# Antibody substitutions around a cysteine pair in a DUF4952 domain

A cysteine, followed directly by a second, marks the loop at the heart of this site on a DUF4952 domain-containing protein from Caballeronia. Basic residues precede the pair, and strands of mixed polar and nonpolar character lie alongside. The binder is an antibody Fv, numbered sequentially along each chain. All structures and outcomes here are a model's predictions, plausible but untested by experiment.

Target: MCGDFLKAEGLQRADVKFVACKPGEFGGIDKLSAEYRVQGKDVTSVENWLVKLAHVRRLKRACCIWETSRGNFKGRDGSEYEVSMAAETTVSSRRDLPKVPFFHLTVTHYLRSP

Starting Fv: VH: QVQLVQSGAEVKKPGSSVKVSCKASGGSVRRNAFSWVRQAPGQGLEWMGWIVLIYGKTNYAQKFQGRVIITADESSNTAYMELNSLKSEDTAVYYCAKGPSEENLFGIIRFLSGLDIWGQGTMVTVSS VL: DIVLTQTPLSLPVSLGDQASISCRSSQSLEDEDGDIELHWYLQKPGQSPKLLIYKVSNRFSGVPDRFSGSGSGTDFTLKISRVEAEDLGVYFCSQSDQDLETTFGAGTKLELK

The predicted pose of the binder on its target:
Amino acid sequence: MCGDFLKAEGLQRADVKFVACKPGEFGGIDKLSAEYRVQGKDVTSVENWLVKLAHVRRLKRACCIWETSRGNFKGRDGSEYEVSMAAETTVSSRRDLPKVPFFHLTVTHYLRSP
Amino acid sequence: QVQLVQSGAEVKKPGSSVKVSCKASGGSVRRNAFSWVRQAPGQGLEWMGWIVLIYGKTNYAQKFQGRVIITADESSNTAYMELNSLKSEDTAVYYCAKGPSEENLFGIIRFLSGLDIWGQGTMVTVSS
Amino acid sequence: DIVLTQTPLSLPVSLGDQASISCRSSQSLEDEDGDIELHWYLQKPGQSPKLLIYKVSNRFSGVPDRFSGSGSGTDFTLKISRVEAEDLGVYFCSQSDQDLETTFGAGTKLELK
Repeated sequence: MCGDFLKAEGLQRADVKFVACKPGEFGGIDKLSAEYRVQGKDVTSVENWLVKLAHVRRLKRACCIWETSRGNFKGRDGSEYEVSMAAETTVSSRRDLPKVPFFHLTVTHYLRSP
Repeated sequence: QVQLVQSGAEVKKPGSSVKVSCKASGGSVRRNAFSWVRQAPGQGLEWMGWIVLIYGKTNYAQKFQGRVIITADESSNTAYMELNSLKSEDTAVYYCAKGPSEENLFGIIRFLSGLDIWGQGTMVTVSS
Repeated sequence: DIVLTQTPLSLPVSLGDQASISCRSSQSLEDEDGDIELHWYLQKPGQSPKLLIYKVSNRFSGVPDRFSGSGSGTDFTLKISRVEAEDLGVYFCSQSDQDLETTFGAGTKLELK
């Protein structure tokens, strides 16, 4: 069911705010993507958490964005999730990341086709 | 597959300007990062700058800062490089080139640095 | 600016030889994660450059496995295990920073003896 996967898995955080969930398909595999918002002031704390939860590589600048690697974690019932966090920004230094209004955090649940 | 087709050769006098075009097909000029690289006769490659139209951003090599203007036009799917105040040492083949791009789930586009698609080159000759 | 120094500038070979081309950077190219934006291009006579190797060691699509790249820090090498006629031309290394600002080495001409 599309929804707040972090809440469903008991991983909810006050600084990771659910926005929406939408269905999709990639390579013949159905997926559900939950979108979250993280304020810049909280980004370092959330980044540290994603490293522990899903083994993401930390936010790295490339031109015009800051983005983690994609990481993976398993849910309570063995469900597979992929997570990443990113923002489009002109900020050029890691110490200035808190000035970014918000980051997008996506949790994707991959479903098996019937 | 993306193809980059550049405008034809130009002969210019010192002190003038040149504007080279680079038309993309099979991809959007808006959603790619376009670099300009030149090569003087018998010499190596020299990066001049890039444009990332979707983010409204340009970046120029220090050597060309103040003389180069890189633009793009989404409606014609064409990138441009204008070099002002030409000197004889600006005689070179000018290439446009792009690297791969990847779009994430938020619609944010990541631009990779390796230049995988190149135009055919445009010879610009500056002579008095 | 980062300077890339290629050696040798000219490399005469016979077909079937192994070839090795060096690219040295004036400073480390490793980012905080250990990633390196060091690439290799081949420019054949009368043609535009073509990407061969990206991020030190990854062969670009369609590049034969006789090409390999290696290196870390400031020292990088492109190797061709058995040179074929289609491999002749000028090889360039390049580096890009996090703003995609790019510099190239001066090139190494691979040519027949």

Initially, heavy CDR-H2 and light CDR-L3 meet target C63 and C64, heavy CDR-H3 covers the strands around target A86, and light-chain aspartates pair with target R57, K60 and R61. Each mutant is built from and compared with the incumbent, the best design so far.

## 1. Heavy Y55V and F111L, light G34R

Heavy Y55 lies against target C64, I65 and E88, heavy F111 grazes target C63, and light G34 has no stable partner. The mutant comes out far behind in the prediction, with no reliable placement on the target. Losing the tyrosine's broad surface may contribute, but the substitutions cannot be separated.

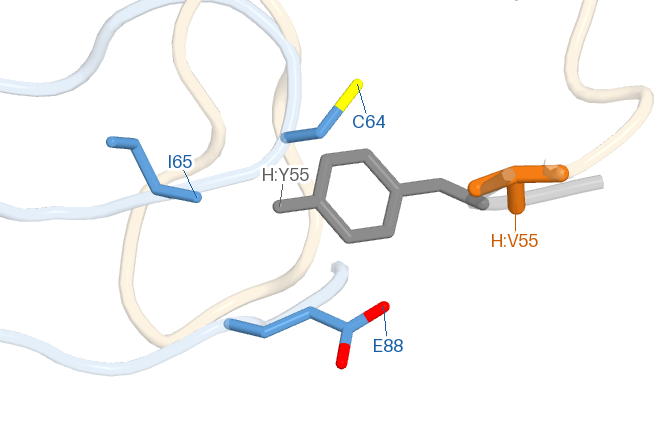
Heavy Y55V laid onto the earlier pose near target C64, I65 and E88, with the old side chain gray, the new one orange and target residues blue. Each close-up shows one of several predicted models, with close polar atoms joined by dashes; the text follows the consensus of the predictions, so the two can differ.

## 2. Heavy Y55K, light D33E

Heavy Y55 again gives up its ring, while light D33 touches target R57 and forms a salt bridge with target K60. The prediction puts this pair far behind. No dependable pose emerges, so although both new charges look complementary to the target, no contacts explain the result.

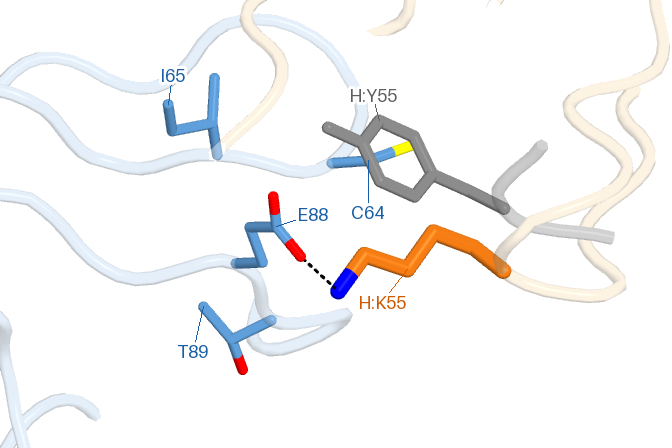
Heavy Y55K beside target C64, I65, E88 and T89.

## 3. Heavy Y55N and F106Y, light D99L

Besides heavy Y55, this changes heavy F106, which rests on target A86, H104, L105 and T106, and light D99, which pairs with target R61. The combination falls far behind, and the model cannot place it convincingly. Disturbing three parts of the interface together leaves the cause open.

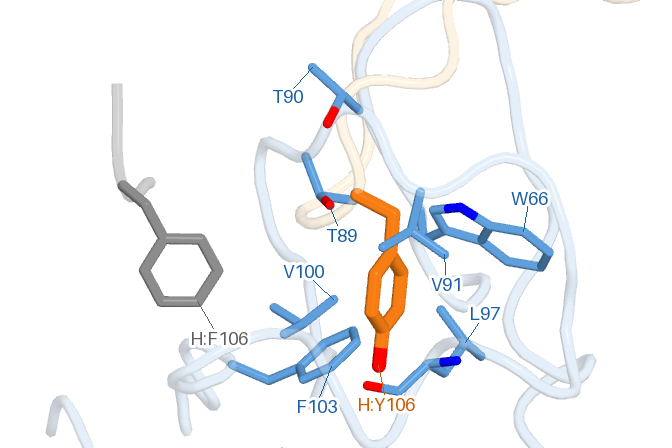
Heavy F106Y laid onto the earlier pose, with target W66, T89, V91 and F103 among the residues drawn.

## 4. Heavy L105Q and I108F, light Q98P

Heavy L105 only brushes target S33, T106 and T108, and heavy I108 contacts target I65, A86 and A87. Light Q98 lies against target R61 and makes a backbone hydrogen bond with target C63. This mutant comes out far ahead in the prediction and becomes the incumbent.

Heavy Q105 hydrogen-bonds to target R70, S84 and T106, heavy F108 extends its reach to target E88 and H104, and light P98 keeps the glutamine's contacts. Heavy N104 also gains a hydrogen bond to target E67, though some packing on target C64 and I65 is lost. An amide among polar groups and a ring across the strand surface probably both help.

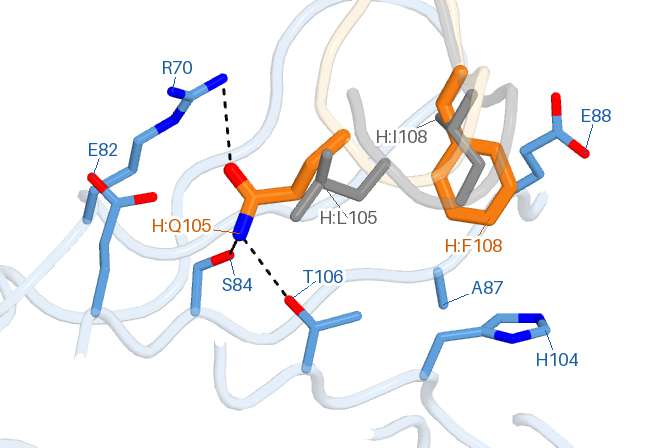
Heavy I108F and L105Q with target R70, S84, A87, E88, H104 and T106.

## 5. Heavy N104W, light D31E

Heavy N104 hydrogen-bonds to target E67, and light D31 forms a salt bridge with target K60. The result lands far behind, without a trustworthy pose. Tryptophan may be too bulky here, or the longer acid may be misplaced.

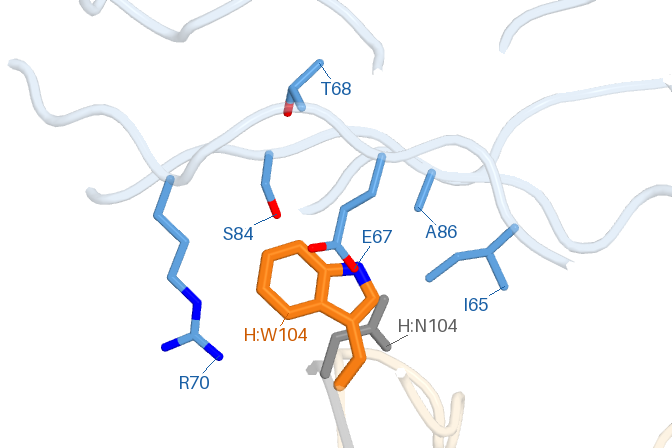
Heavy N104W laid onto the earlier pose near target I65, E67, R70 and S84.

## 6. Heavy L53P, Y55R and I109L

Heavy L53 has no lasting contact, heavy Y55 touches target C64 and hydrogen-bonds to target E88, and heavy I109 skims target I65. In the prediction the mutant comes out ahead, and all three substitutions carry forward.

Heavy R55 lies along target E88 and T89, heavy P53 remains free of the target, and heavy L109 touches it only lightly. Heavy F111 gains a backbone hydrogen bond with target C63, while light D35 loses its salt bridge to target R57. Given the earlier results at heavy 55, arginine may suit this acidic spot particularly well, or its companions may reshape the loops.

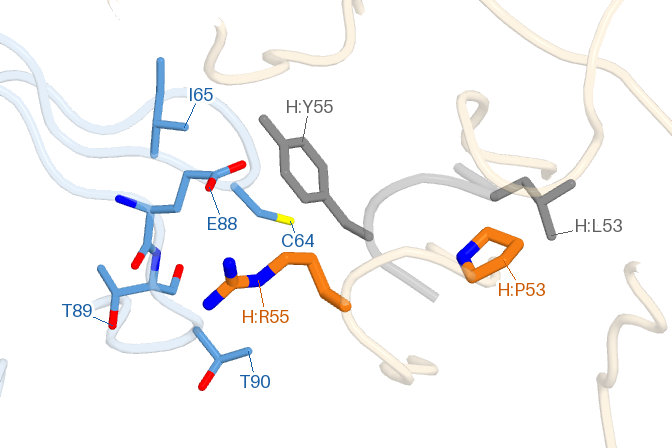
Heavy Y55R and L53P near target C64, E88, T89 and T90.

## 7. Heavy V52P, N104D and F108I

In the incumbent, heavy V52 touches target C64, heavy N104 bonds to target E67, and heavy F108 covers target A86, A87, E88 and H104. These changes leave the design far behind. The pose shifts: heavy P52 meets target C63, heavy I108 moves to target E35 and H104, and heavy D104 has no steady partner. Repulsion between that aspartate and target E67 could compound the loss of the ring.

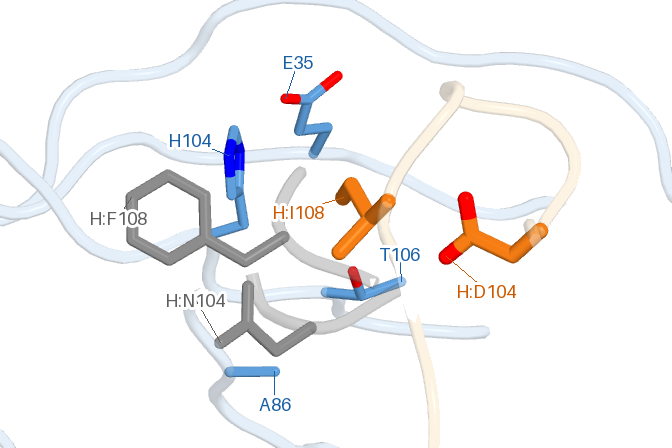
Heavy F108I and N104D, with the old binder laid onto the new pose, near target E35, A86, H104 and T106.

## 8. Heavy K57T and R110I, light P98L

Heavy K57 rests against target T90, and light P98 meets target R61 and C63. Heavy R110 lies over target A62 and I65 and pairs with target E67. The mutant comes out behind. Light L98 preserves the proline's contacts, but heavy T57 scarcely reaches target T90 and heavy I110 retains only target I65. The missing salt bridge is a likely cost.

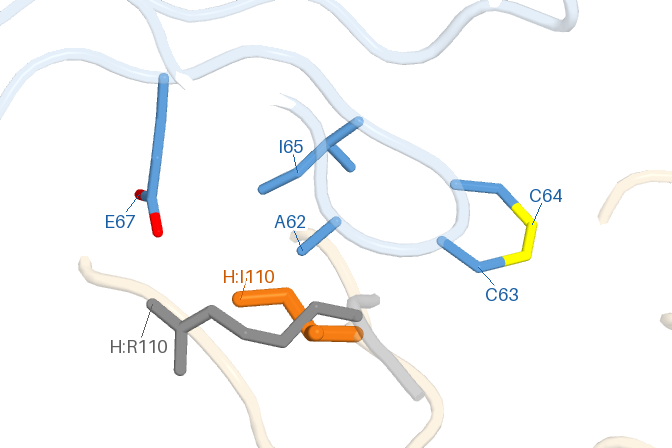
Heavy R110I beside target A62, I65 and E67.

## 9. Heavy R55K, light D31E and P98Y

Heavy R55 contacts target E88 and T89, light D31 pairs with target K60, and light P98 bonds to the target C63 backbone. The prediction places this set behind the incumbent. Heavy K55 forms a salt bridge with target E88, but light E31 switches to target R61, light D33 leaves target K60, and light Y98 lacks the backbone bond. The rearranged light-chain contacts seem a poorer fit despite the conserved charges.

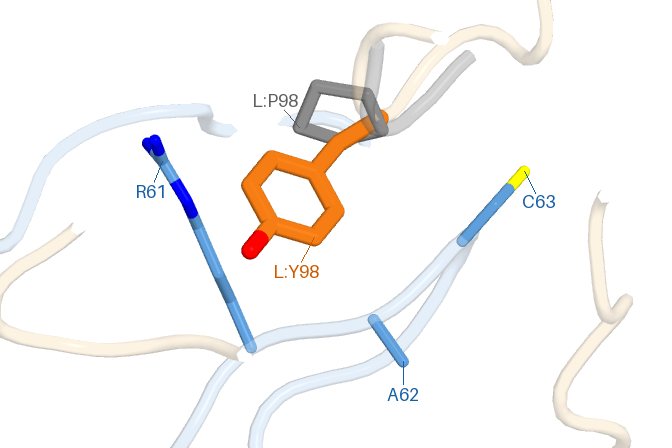
Light P98Y, with the old binder laid onto the new pose, near target R61, A62 and C63.

## 10. Heavy F108I and L109H

Heavy F108 spans target A86 to E88 and H104, while heavy L109 lightly touches the cysteine pair, target I65 and E88. Far behind is where this mutant comes out, and its position on the target is unresolved. The ring is again missing, although the polar histidine could also be responsible.

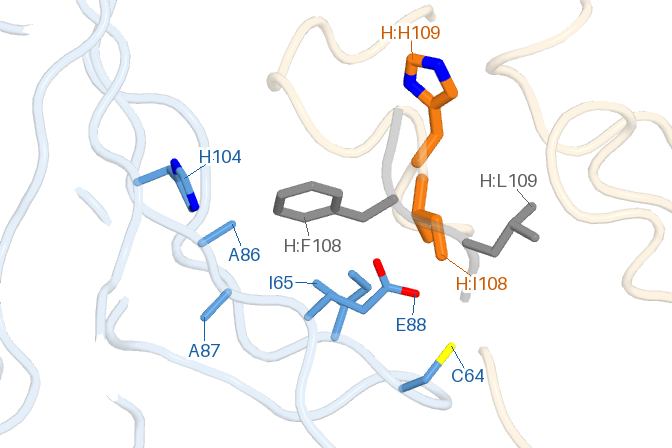
Heavy F108I and L109H with target C64, I65, A86, E88 and H104.

## 11. Heavy R110V, light D33M

Both original residues form salt bridges, heavy R110 with target E67 and light D33 with target K60. The mutant trails the incumbent in the prediction. Heavy V110 touches only target I65, while light M33 lies against target R58 and K60 and makes a backbone hydrogen bond to target R57. These contacts apparently do not repay the lost charge pairs.

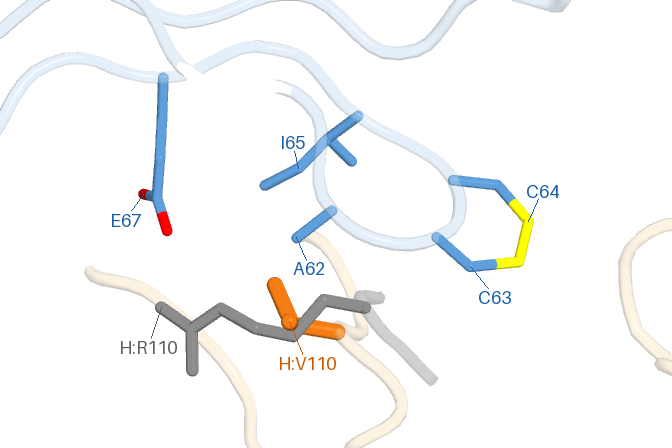
Heavy R110V beside target A62, I65 and E67.

## 12. Heavy F106L, light D31Q

Heavy F106 now covers target S84 to A86 and H104 to T106, and light D31 pairs with target K60. This design comes out far behind. Heavy L106 reaches only target T106, and light Q31 offers target K60 a neutral hydrogen bond. Leucine is probably too small to span both strands, and the lost charge may add to the penalty.

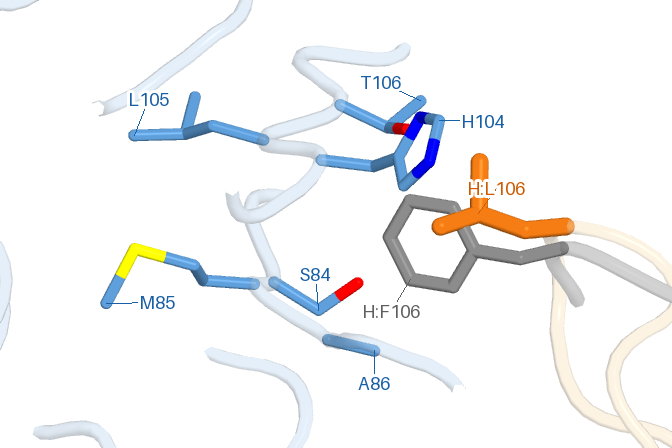
Heavy F106L over target S84, M85, A86, H104, L105 and T106.

## 13. Heavy R55F and F108R

Heavy R55 sits by target E88 and T89, and heavy F108 on the patch around target A86. Exchanging their chemistries puts the mutant far behind. Heavy F55 touches target C64 and E88, while heavy R108 pairs with target E35 and hydrogen-bonds to target H104. The pose shifts, breaking bonds to target E67 and S84, which suggests that a charge suits the alanine patch poorly.

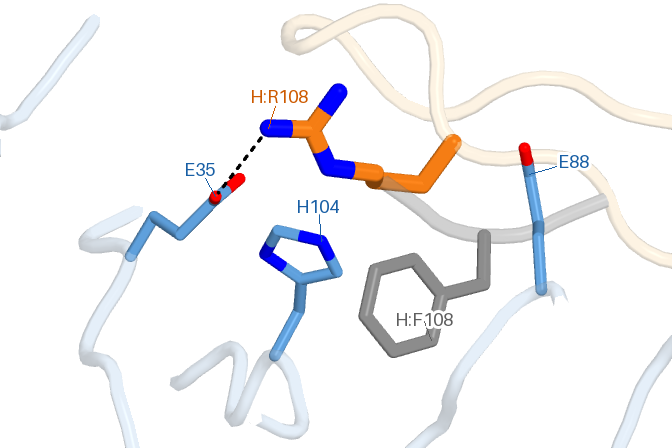
Heavy F108R, with the old binder laid onto the new pose, near target E35, E88 and H104.

## 14. Heavy K57L and G114Y

Heavy K57 contacts target T90, whereas heavy G114 makes no regular contact. The pair comes out ahead in the prediction and forms the new incumbent. Heavy L57 touches both target C64 and T90, and heavy R55 gains a hydrogen bond to the target C64 backbone. Leucine plausibly suits the nonpolar cysteine, though heavy Y114, still without a target partner, may act indirectly.

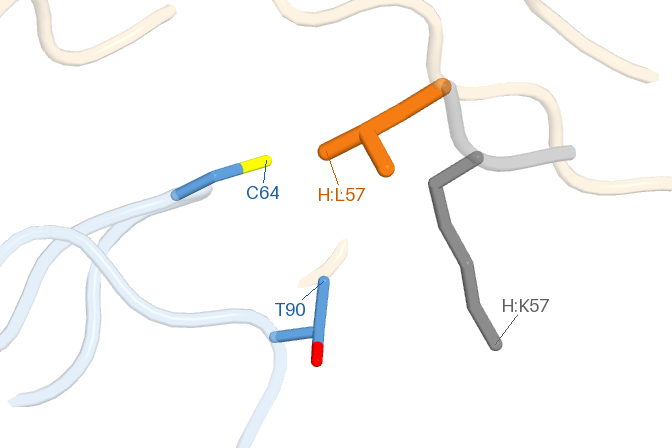
Heavy K57L beside target C64 and T90.

## 15. Heavy N104K, Q105E and R110I

Heavy N104 and R110 both engage target E67, and heavy Q105 hydrogen-bonds to target R70 and S84. The prediction leaves this mutant far behind. Heavy K104 and E105 form salt bridges with target E67 and R70 respectively, yet the bond to target S84 disappears, heavy I110 keeps only target I65, and heavy F106 leaves target S84 and M85. The new charge pairs apparently cannot replace the original fit.

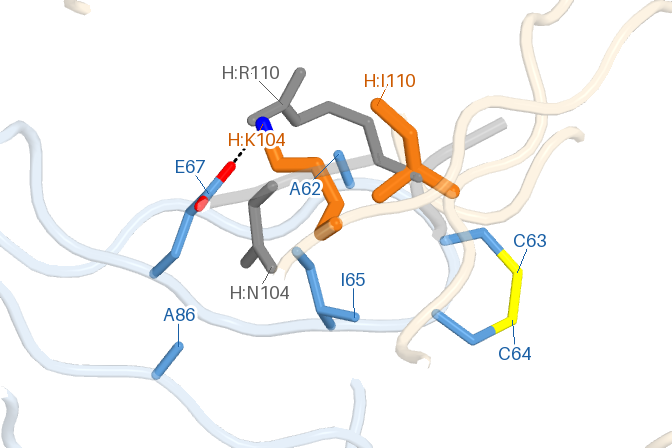
Heavy R110I and N104K near target A62, I65, E67 and A86.

## 16. Heavy F106W, light D33N and D35S

Heavy F106 spans its two target strands, and light D33 and D35 both pair with target K60. Here the mutant comes out behind. Heavy W106 keeps most of the packing and hydrogen-bonds to target T106, but heavy Q105 loses its bond to target R70. Light N33 turns to the target R58 backbone, and light S35 only hydrogen-bonds to target K60, which now lies near the like charge of light K55. Weaker charge complementarity may matter as much as the larger ring.

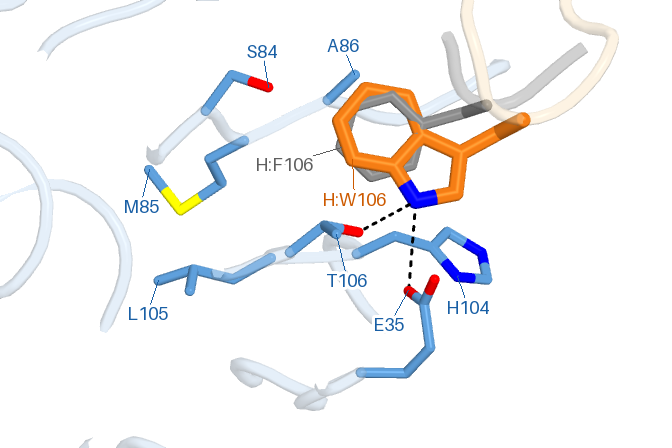
Heavy F106W over target S84, M85, A86, H104 and T106.

## 17. Heavy S101M and F108I

Heavy S101 has no consistent partner, while heavy F108 contacts target I65, A86, A87, E88 and H104. The mutant comes out far behind in the prediction. Heavy I108 retains only target I65 and E88, and heavy R55 loses its bond to target C64. Since heavy M101 also makes no steady contact, the missing ring is the likelier cause, though an indirect effect of methionine remains possible.

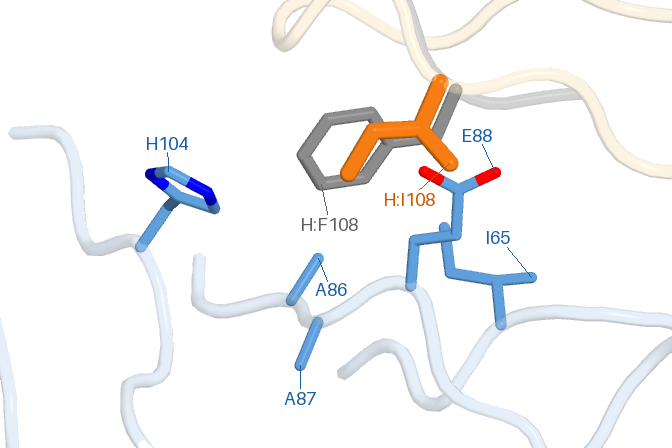
Heavy F108I with target I65, A86, A87, E88 and H104.

## What the predictions favor

Mutant 14 is the best design, far ahead of the start and with a confidently predicted interface. It carries heavy L53P, Y55R, K57L, L105Q, I108F, I109L and G114Y, and light Q98P.

Final Fv: VH: QVQLVQSGAEVKKPGSSVKVSCKASGGSVRRNAFSWVRQAPGQGLEWMGWIVPIRGLTNYAQKFQGRVIITADESSNTAYMELNSLKSEDTAVYYCAKGPSEENQFGFLRFLSYLDIWGQGTMVTVSS VL: DIVLTQTPLSLPVSLGDQASISCRSSQSLEDEDGDIELHWYLQKPGQSPKLLIYKVSNRFSGVPDRFSGSGSGTDFTLKISRVEAEDLGVYFCSQSDPDLETTFGAGTKLELK

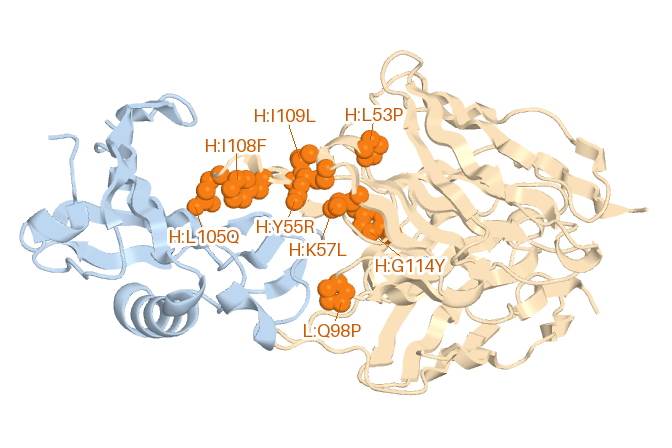
The final complex, with the target pale blue, the binder pale orange and side chains that differ from the start as orange spheres.

Because substitutions always came in groups, preferences at single positions are inferences. The predictions favor phenylalanines at heavy 106 and 108, covering the strands around target A86 and H104. Beside them, they favor amides at heavy 104 and 105 for target E67, R70 and S84, and arginines at heavy 110 and 55 for target E67 and E88.

Around target C63 and C64, the favored design uses nonpolar contacts from heavy W50, heavy L57 and light L100, with backbone hydrogen bonds from heavy F111 and light P98. Target K60 appears best served by aspartates at light 31, 33 and 35, and target R61 by light D99.

The changes to avoid, on these predictions, are shrinking either phenylalanine, placing a charge at heavy 108, replacing the amides with bulky or charged groups, trading heavy R110 for a branched nonpolar residue, and lengthening or neutralizing the light-chain aspartates.